Side-chain replacements in a nanobody against yeast AIM33

The target is the FAD-binding FR-type domain of the uncharacterized oxidoreductase AIM33 from Saccharomyces cerevisiae.

Target sequence: NKWVALPLSKKTRISRNTSLYCFKLKYPFERLHIPMGYHLAVRVTINGERLVRYYTPVNVPNTEGHLELVVKTYKHGVVSKYFDKLKIRQYVEFKGPLGELEYD

Starting nanobody, numbered sequentially along the chain: EVQLVESGGGLVQPGGSLTLSCAASYFNFRFKGMAWYRQAPGKKRELVAGITFEGKTEYMDSVKGRFTISRDNAKNSVYLQMNSLRAEDTAVYYCATDVLTSDSDLDDPEDLNLWGQGTLVTVSS

Predicted structure:
Amino acid sequence: NKWVALPLSKKTRISRNTSLYCFKLKYPFERLHIPMGYHLAVRVTINGERLVRYYTPVNVPNTEGHLELVVKTYKHGVVSKYFDKLKIRQYVEFKGPLGELEYD
Amino acid sequence: EVQLVESGGGLVQPGGSLTLSCAASYFNFRFKGMAWYRQAPGKKRELVAGITFEGKTEYMDSVKGRFTISRDNAKNSVYLQMNSLRAEDTAVYYCATDVLTSDSDLDDPEDLNLWGQGTLVTVSS
Repeated sequence: NKWVALPLSKKTRISRNTSLYCFKLKYPFERLHIPMGYHLAVRVTINGERLVRYYTPVNVPNTEGHLELVVKTYKHGVVSKYFDKLKIRQYVEFKGPLGELEYD
Repeated sequence: EVQLVESGGGLVQPGGSLTLSCAASYFNFRFKGMAWYRQAPGKKRELVAGITFEGKTEYMDSVKGRFTISRDNAKNSVYLQMNSLRAEDTAVYYCATDVLTSDSDLDDPEDLNLWGQGTLVTVSS
């Protein structure tokens, strides 16, 4: 239930408007646990305003130390355009996981 | 299992009213924007109305003041109240969303990756 700032460690272009973004988790052995139907809140600050959008990570099982997002840059998107301009080692804030159903 | 199901279409006289409903199953409904599109015979699918996860609404010009989009997060449903119906409103109406992110554009159908089967609205005397 709190925001965590994570640095961008890798950005891999997949297509004209879509890239894979990897963010470093606090601990290298850490696995991101996202139950089915859950997502992360992503927060950025643009022109002094905090803006939030929701994304489902694409981490495969057993991925350690990283949070992976596939982000398409949308024409009027807010967070996706911010991501498009991100550079390695820049921080983005995350909160989660969040969902409609609770799972253990 | 992830799906959108529209209902409420039918035949109505000009000047009449209909309420369309769209029920969502098994995704993060309250965190997603939702849109109503329509497609008349021989025409491209066009945005009718959209509602963001925050509740902000947008409408195509020709329906503004006559149609109202709303959402009920407790029922995982979005609605389109259509008043003062005209013959040019005749179309199949679809609800749509992006199930992966809340940052997509509701007014670009290529950004939406889940669509209902549609419900036919016919406005005829």

All structures and effects on binding described here are computer predictions, not measurements.

1. Q: What happens when the binder takes N28R in CDR1 and D107R in CDR3?
A: The pair gives a predicted loss against the starting design, which remains the reference, meaning the best design so far. Binder N28 hydrogen-bonds to target H39 and the G37 backbone and rests against E100, while binder D107 only grazes target H76. The variant cannot be placed reliably. Arginine may be too long for the niche at 28, but either replacement could be responsible.

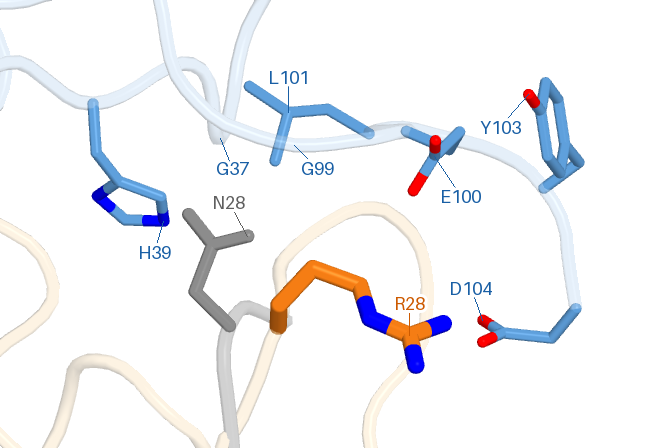
N28R is shown near target G37, H39 and E100, with the old side chain gray, the new one orange and target residues blue. The close-ups each come from a single predicted structure, whose polar contacts are dashed; the discussion ignores those that don't recur across predictions.

2. Q: How does the binder fare with F29H in CDR1 and D103V in CDR3?
A: It shows a predicted loss, and neither replacement is kept. Binder F29 hardly meets the target. Binder D103, however, forms a salt bridge with target R53 and hydrogen-bonds to Y55, S80 and the backbone of the helical residues V78 to S80. Valine's side chain can make none of these bonds, a likely reason the variant has no dependable pose.

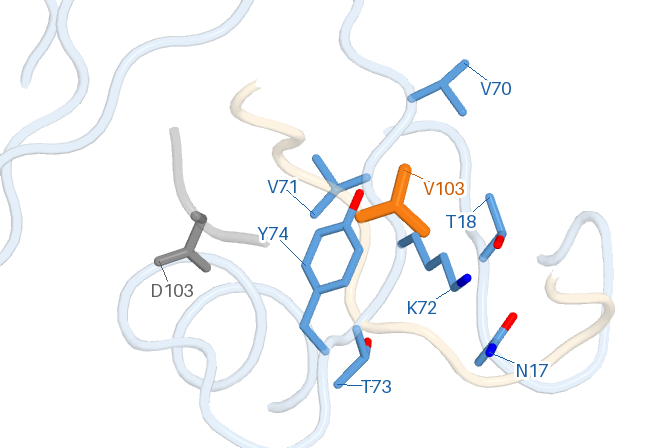
D103V is laid onto the earlier design's pose, with target residues including K72, T73 and Y74.

3. Q: What does V99L in CDR3 do by itself?
A: Predicted binding is essentially unchanged, so the reference stays. Binder V99 has no lasting contact with the target, and leucine, one carbon longer, just brushes target T56. That seems too little added contact to matter here.

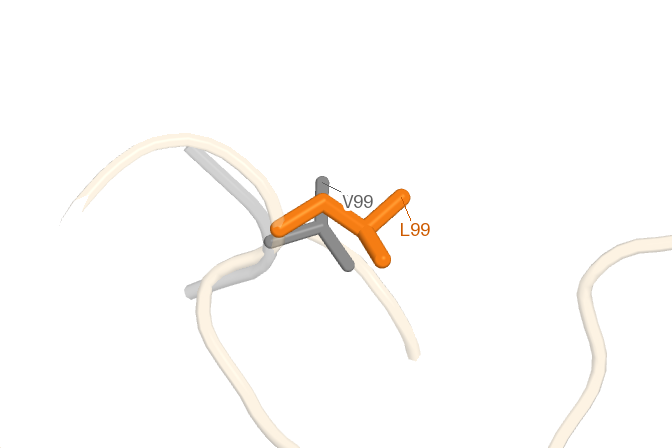
V99L is shown with no target residue close enough to be drawn.

4. Q: What comes of combining L100F, S102E and D103E in CDR3?
A: The result is a predicted loss, and all three are dropped. In the reference, binder L100 and S102 pair their backbones with target T56 and Y54, leading into the bonds around binder D103. The variant's placement is uncertain. Glutamate keeps the charge at 103 but may carry it too far out, although the two bulkier neighbours could also be at fault.

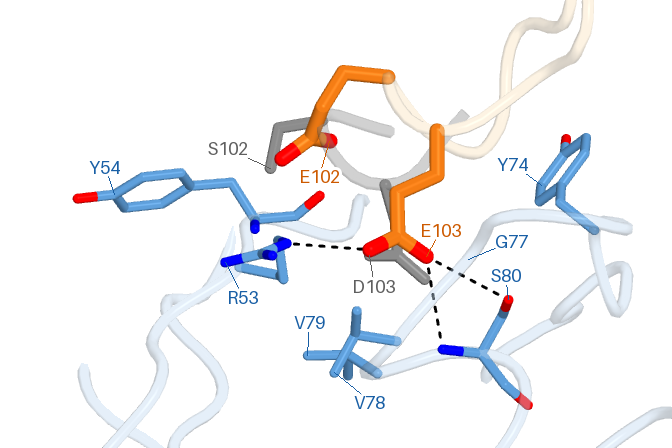
D103E and S102E appear with target R53, Y54, Y74 and G77 to S80.

5. Q: What is the effect of D103V alone?
A: This single replacement produces a predicted loss and is not kept. No reliable complex emerges, so round 2 can be explained without F29H. A carboxylate suits backbone NH groups at the start of a helix, especially with target R53 nearby, and valine probably leaves those polar groups without a partner.

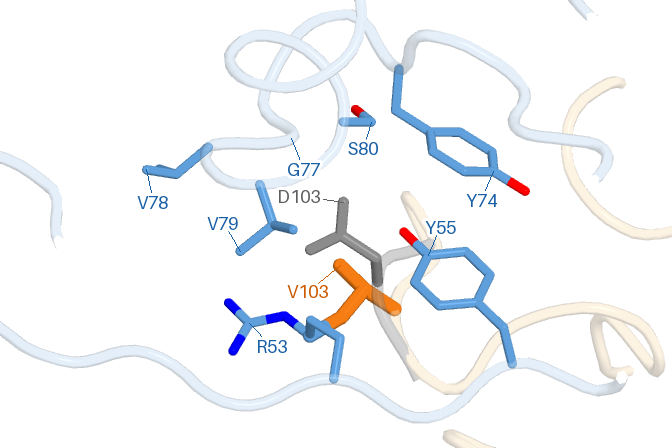
D103V is shown among target R53, Y55, Y74 and G77 to S80.

6. Q: How do N28E and F31S in CDR1 compare with the reference?
A: They come out about level in predicted binding and are not carried forward. Binder E28 gives up the asparagine's hydrogen bonds and lies against target H39 and G99. Binder S31 still meets target Y54 but lacks the phenylalanine's contact with H39, and binder D103 loses its bond to target Y55. These contacts appear dispensable here, unless the two replacements offset each other.

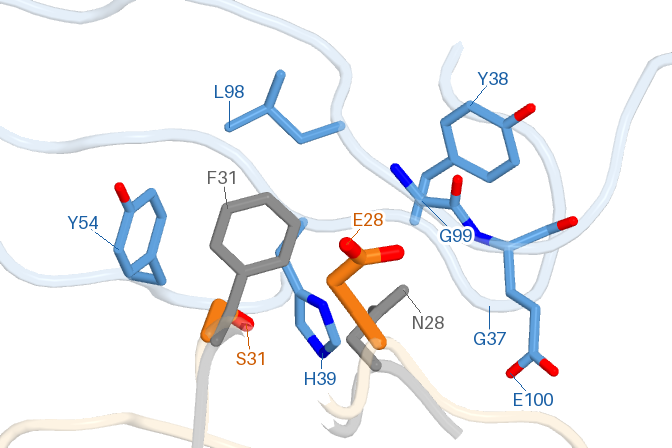
N28E and F31S are drawn with target residues including G37, H39, Y54 and G99.

7. Q: What follows when V99L is paired with D111N in CDR3?
A: A predicted gain follows, and this variant becomes the reference. At binder position 111, a salt bridge with target K72 becomes a hydrogen bond, while contact with target Y74 persists. Binder L99 again only skims target T56, and binder D103 now also presses against target Y55. Since V99L alone was neutral, D111N probably makes the difference, alone or with the leucine. A neutral amide may be easier than a carboxylate to shield from water beside an aromatic ring.

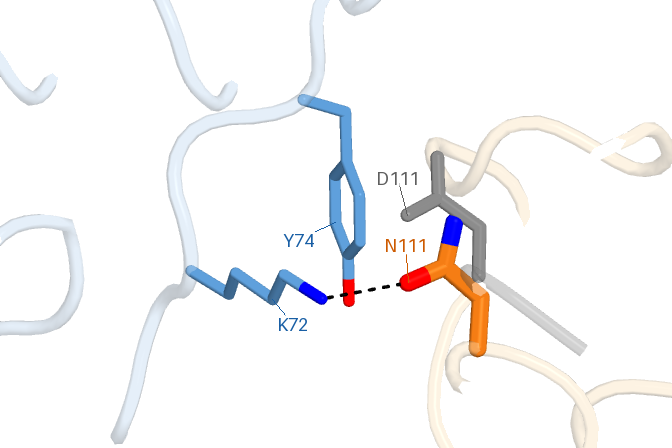
D111N is shown beside target K72 and Y74.

8. Q: How does the design respond to M34I in CDR1?
A: There is no appreciable predicted change, and methionine stays. Neither side chain makes a steady contact with the target. Elsewhere, binder F27 loses its packing against target G37, and binder N28 against target H39, at no evident cost.

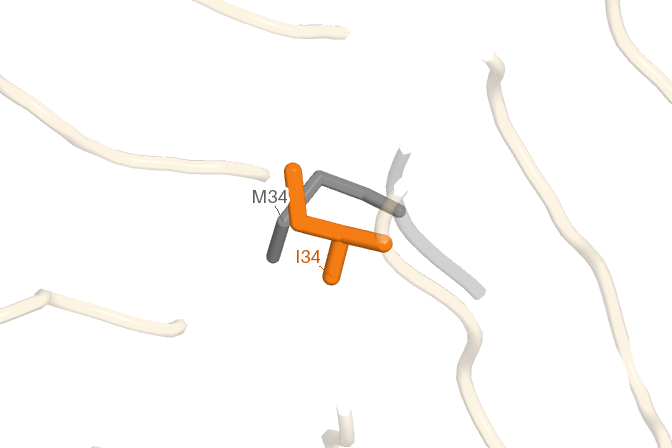
M34I is shown without target residues, as none lies close enough.

9. Q: What do Y26G and K32V in CDR1 do together with S104A in CDR3?
A: They bring a large predicted gain, and all three enter the reference. Binder position 26 has no steady target contact either way, V32 trades the lysine's hydrogen bond to target H39 for a faint touch, and binder A104 lies against target Y74 as serine did. Binder N28 stops packing against target H39 but gains hydrogen bonds to the backbones of G37 and L98, and binder F31 now reaches target L98. Smaller side chains may let CDR1 settle differently, though this round isolates no single replacement.

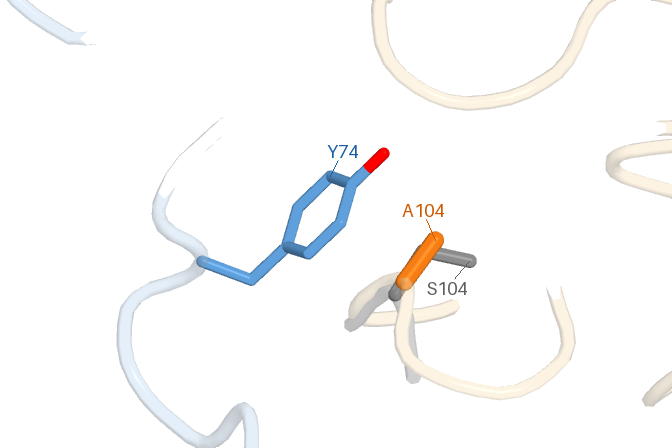
S104A is shown next to target Y74.

10. Q: Where do V32T in CDR1 and D103F in CDR3 leave the design?
A: They leave it with a large predicted loss, so the reference holds. Binder V32 scarcely touches target H39, and threonine is similar in size. The likelier cause is phenylalanine, which brings a bulky nonpolar ring to where binder D103 bonds with target R53, Y55 and the helix. The variant has no trustworthy pose in which to check this.

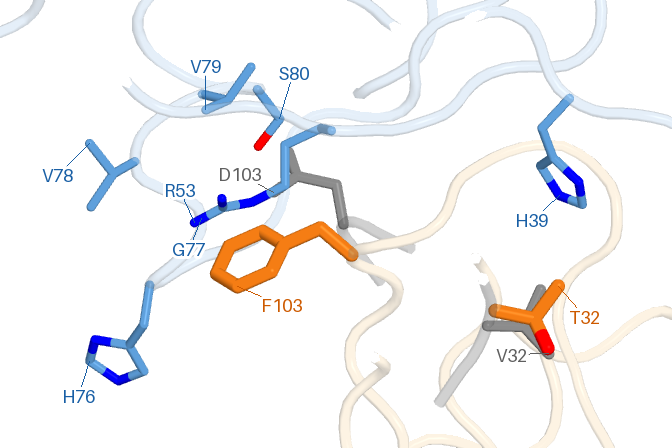
D103F and V32T appear with target H39, R53 and H76 to S80.

11. Q: What happens when A104S returns serine to this CDR3 position?
A: Serine gives a predicted gain and joins the reference. Both side chains sit against target Y74, but the neighbouring binder D105 now adds a hydrogen bond to target H76. The hydroxyl may help arrange this stretch of the loop. This also suggests that the gain in round 9 came from Y26G, K32V or both, despite S104A.

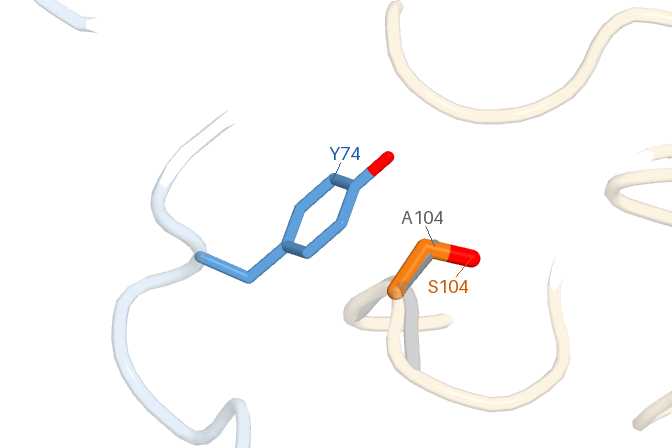
A104S is drawn alongside target Y74.

12. Q: What is the outcome of F31L in CDR1 with S102R in CDR3?
A: The predicted loss is large, and both are discarded. Binder F31 lies against target H39, Y54 and L98, while binder S102 sits close to target Y54 and hydrogen-bonds to its backbone. No convincing pose is found for the variant. Arginine may crowd the strand pairing. Position 31 tolerated serine in round 6, but that was before it reached target L98, so leucine may contribute too.

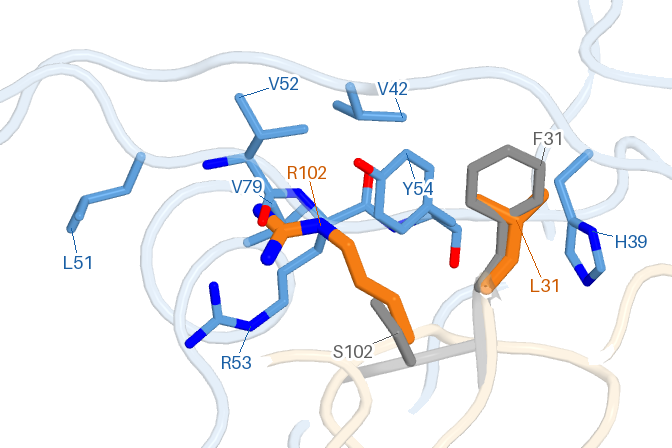
S102R and F31L are laid onto the earlier design's pose, with target residues including H39, R53 and Y54.

13. Q: How do F27Y in CDR1 and L100N and T101L in CDR3 affect the design?
A: Together they cause a large predicted loss and are not retained. Binder F27 rests on target G37, and binder L100 on target M36 and T56. Binder T101 hydrogen-bonds to the target Y54 backbone while nestling against Y55 and Y74. The new contacts cannot be assigned with confidence. Losing either the nonpolar surface at 100 or the hydroxyl at 101 could plausibly loosen CDR3, and a role for F27Y is not excluded.

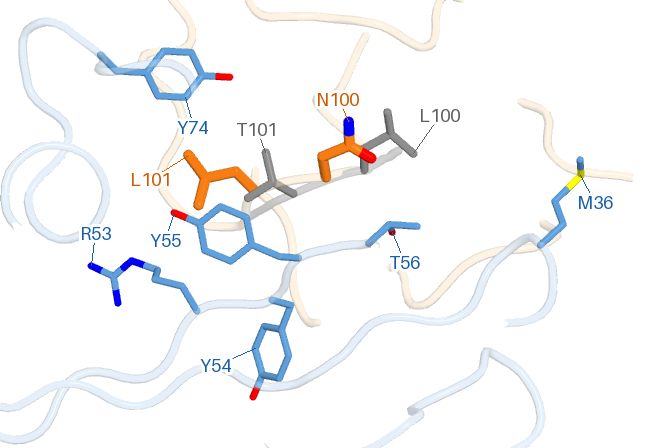
T101L and L100N are shown with target M36, R53 to T56 and Y74.

14. Q: What does T101P in CDR3 do on its own?
A: Proline leads to a large predicted loss, so threonine stays. The variant lacks a well-defined position on the target. Proline has neither a hydroxyl nor a backbone NH to donate to target Y54, and its ring restricts the backbone. Either feature could spoil the fit against target Y55 and Y74.

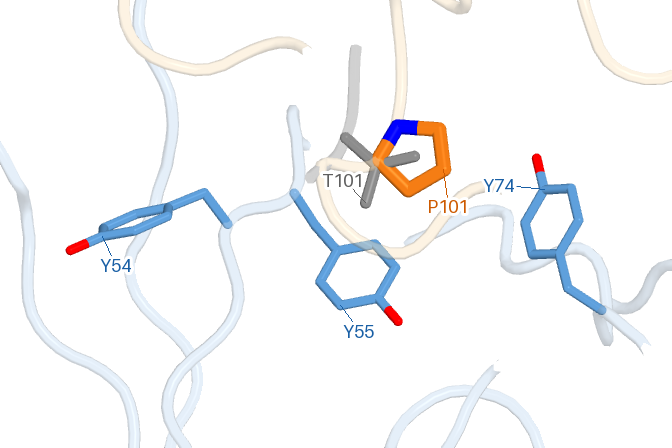
T101P is shown among target Y54, Y55 and Y74.

15. Q: What results from D98V and D103Q in CDR3?
A: A large predicted loss results, and the reference is unchanged. Binder D98 only grazes target Y74, whereas binder D103 is extensively bonded. Glutamine can form hydrogen bonds, but it is longer and has no charge to pair with target R53. That probably explains the lack of a reliable pose, although binder D98 might also support the loop's shape.

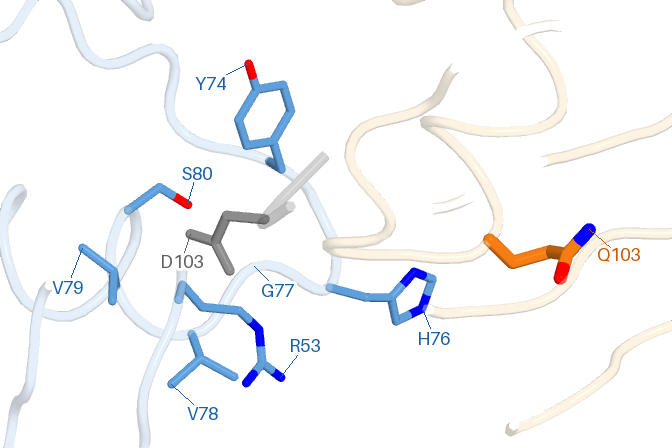
D103Q is laid onto the earlier design's pose, with target R53, Y74 and H76 to S80.

16. Q: How does the binder fare with F27N in CDR1 plus T101W and N111L in CDR3?
A: It takes a large predicted loss, and none of the three is kept. Tryptophan is probably too big for the place binder T101 occupies against target Y55 and Y74. Leucine's side chain cannot reproduce the hydrogen bond from binder N111 to target K72, and binder position 27 loses its ring beside target G37. With the pose uncertain and three residues changed, these effects cannot be separated.

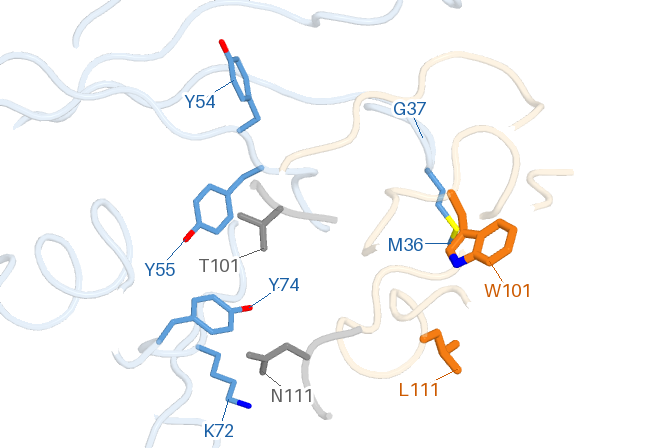
T101W and N111L are laid onto the earlier design's pose, with target residues including Y54, Y55, K72 and Y74.

The best design overall is the reference from round 11. It carries Y26G, K32V, V99L and D111N, has a confidently modelled interface, and shows a large predicted gain over the start.

Its sequence is: EVQLVESGGGLVQPGGSLTLSCAASGFNFRFVGMAWYRQAPGKKRELVAGITFEGKTEYMDSVKGRFTISRDNAKNSVYLQMNSLRAEDTAVYYCATDLLTSDSDLDDPENLNLWGQGTLVTVSS

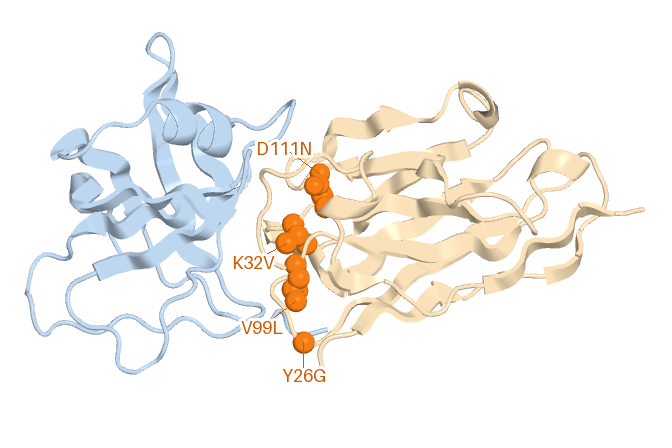
The whole final complex is shown with the target pale blue, the binder pale orange and the side chains that differ from the start as orange spheres.

For this target, the predictions favor an interface carried by binder CDR3 residues 100 to 105, running along the target strand at Y54 and on to the helix at V78 to S80. The clearest preferences are aspartate at 103, whose short, charged side chain meets both that helix and target R53, and threonine at 101, which fits against target Y55 and Y74. Leucine at 100 and serine at 102 also look worth keeping, although they were only changed in combinations. Serine is preferred to alanine at 104, with binder D105 bonding to target K75 and H76. At 111, neutral asparagine is favored over aspartate beside target K72, at least with leucine at binder position 99.

Around this core, the best model places binder F27 on target G37, binder F31 on target H39, Y54 and L98, and binder F53 of CDR2 on target R53 and Y54, while binder N28 bonds to the target backbone. In CDR1, the predictions favor glycine at 26 and valine at 32, taken as a pair, over tyrosine and lysine. They argue against replacing binder D103, against proline at 101 and, less directly, against bulky side chains at 101 or long, charged ones at 102.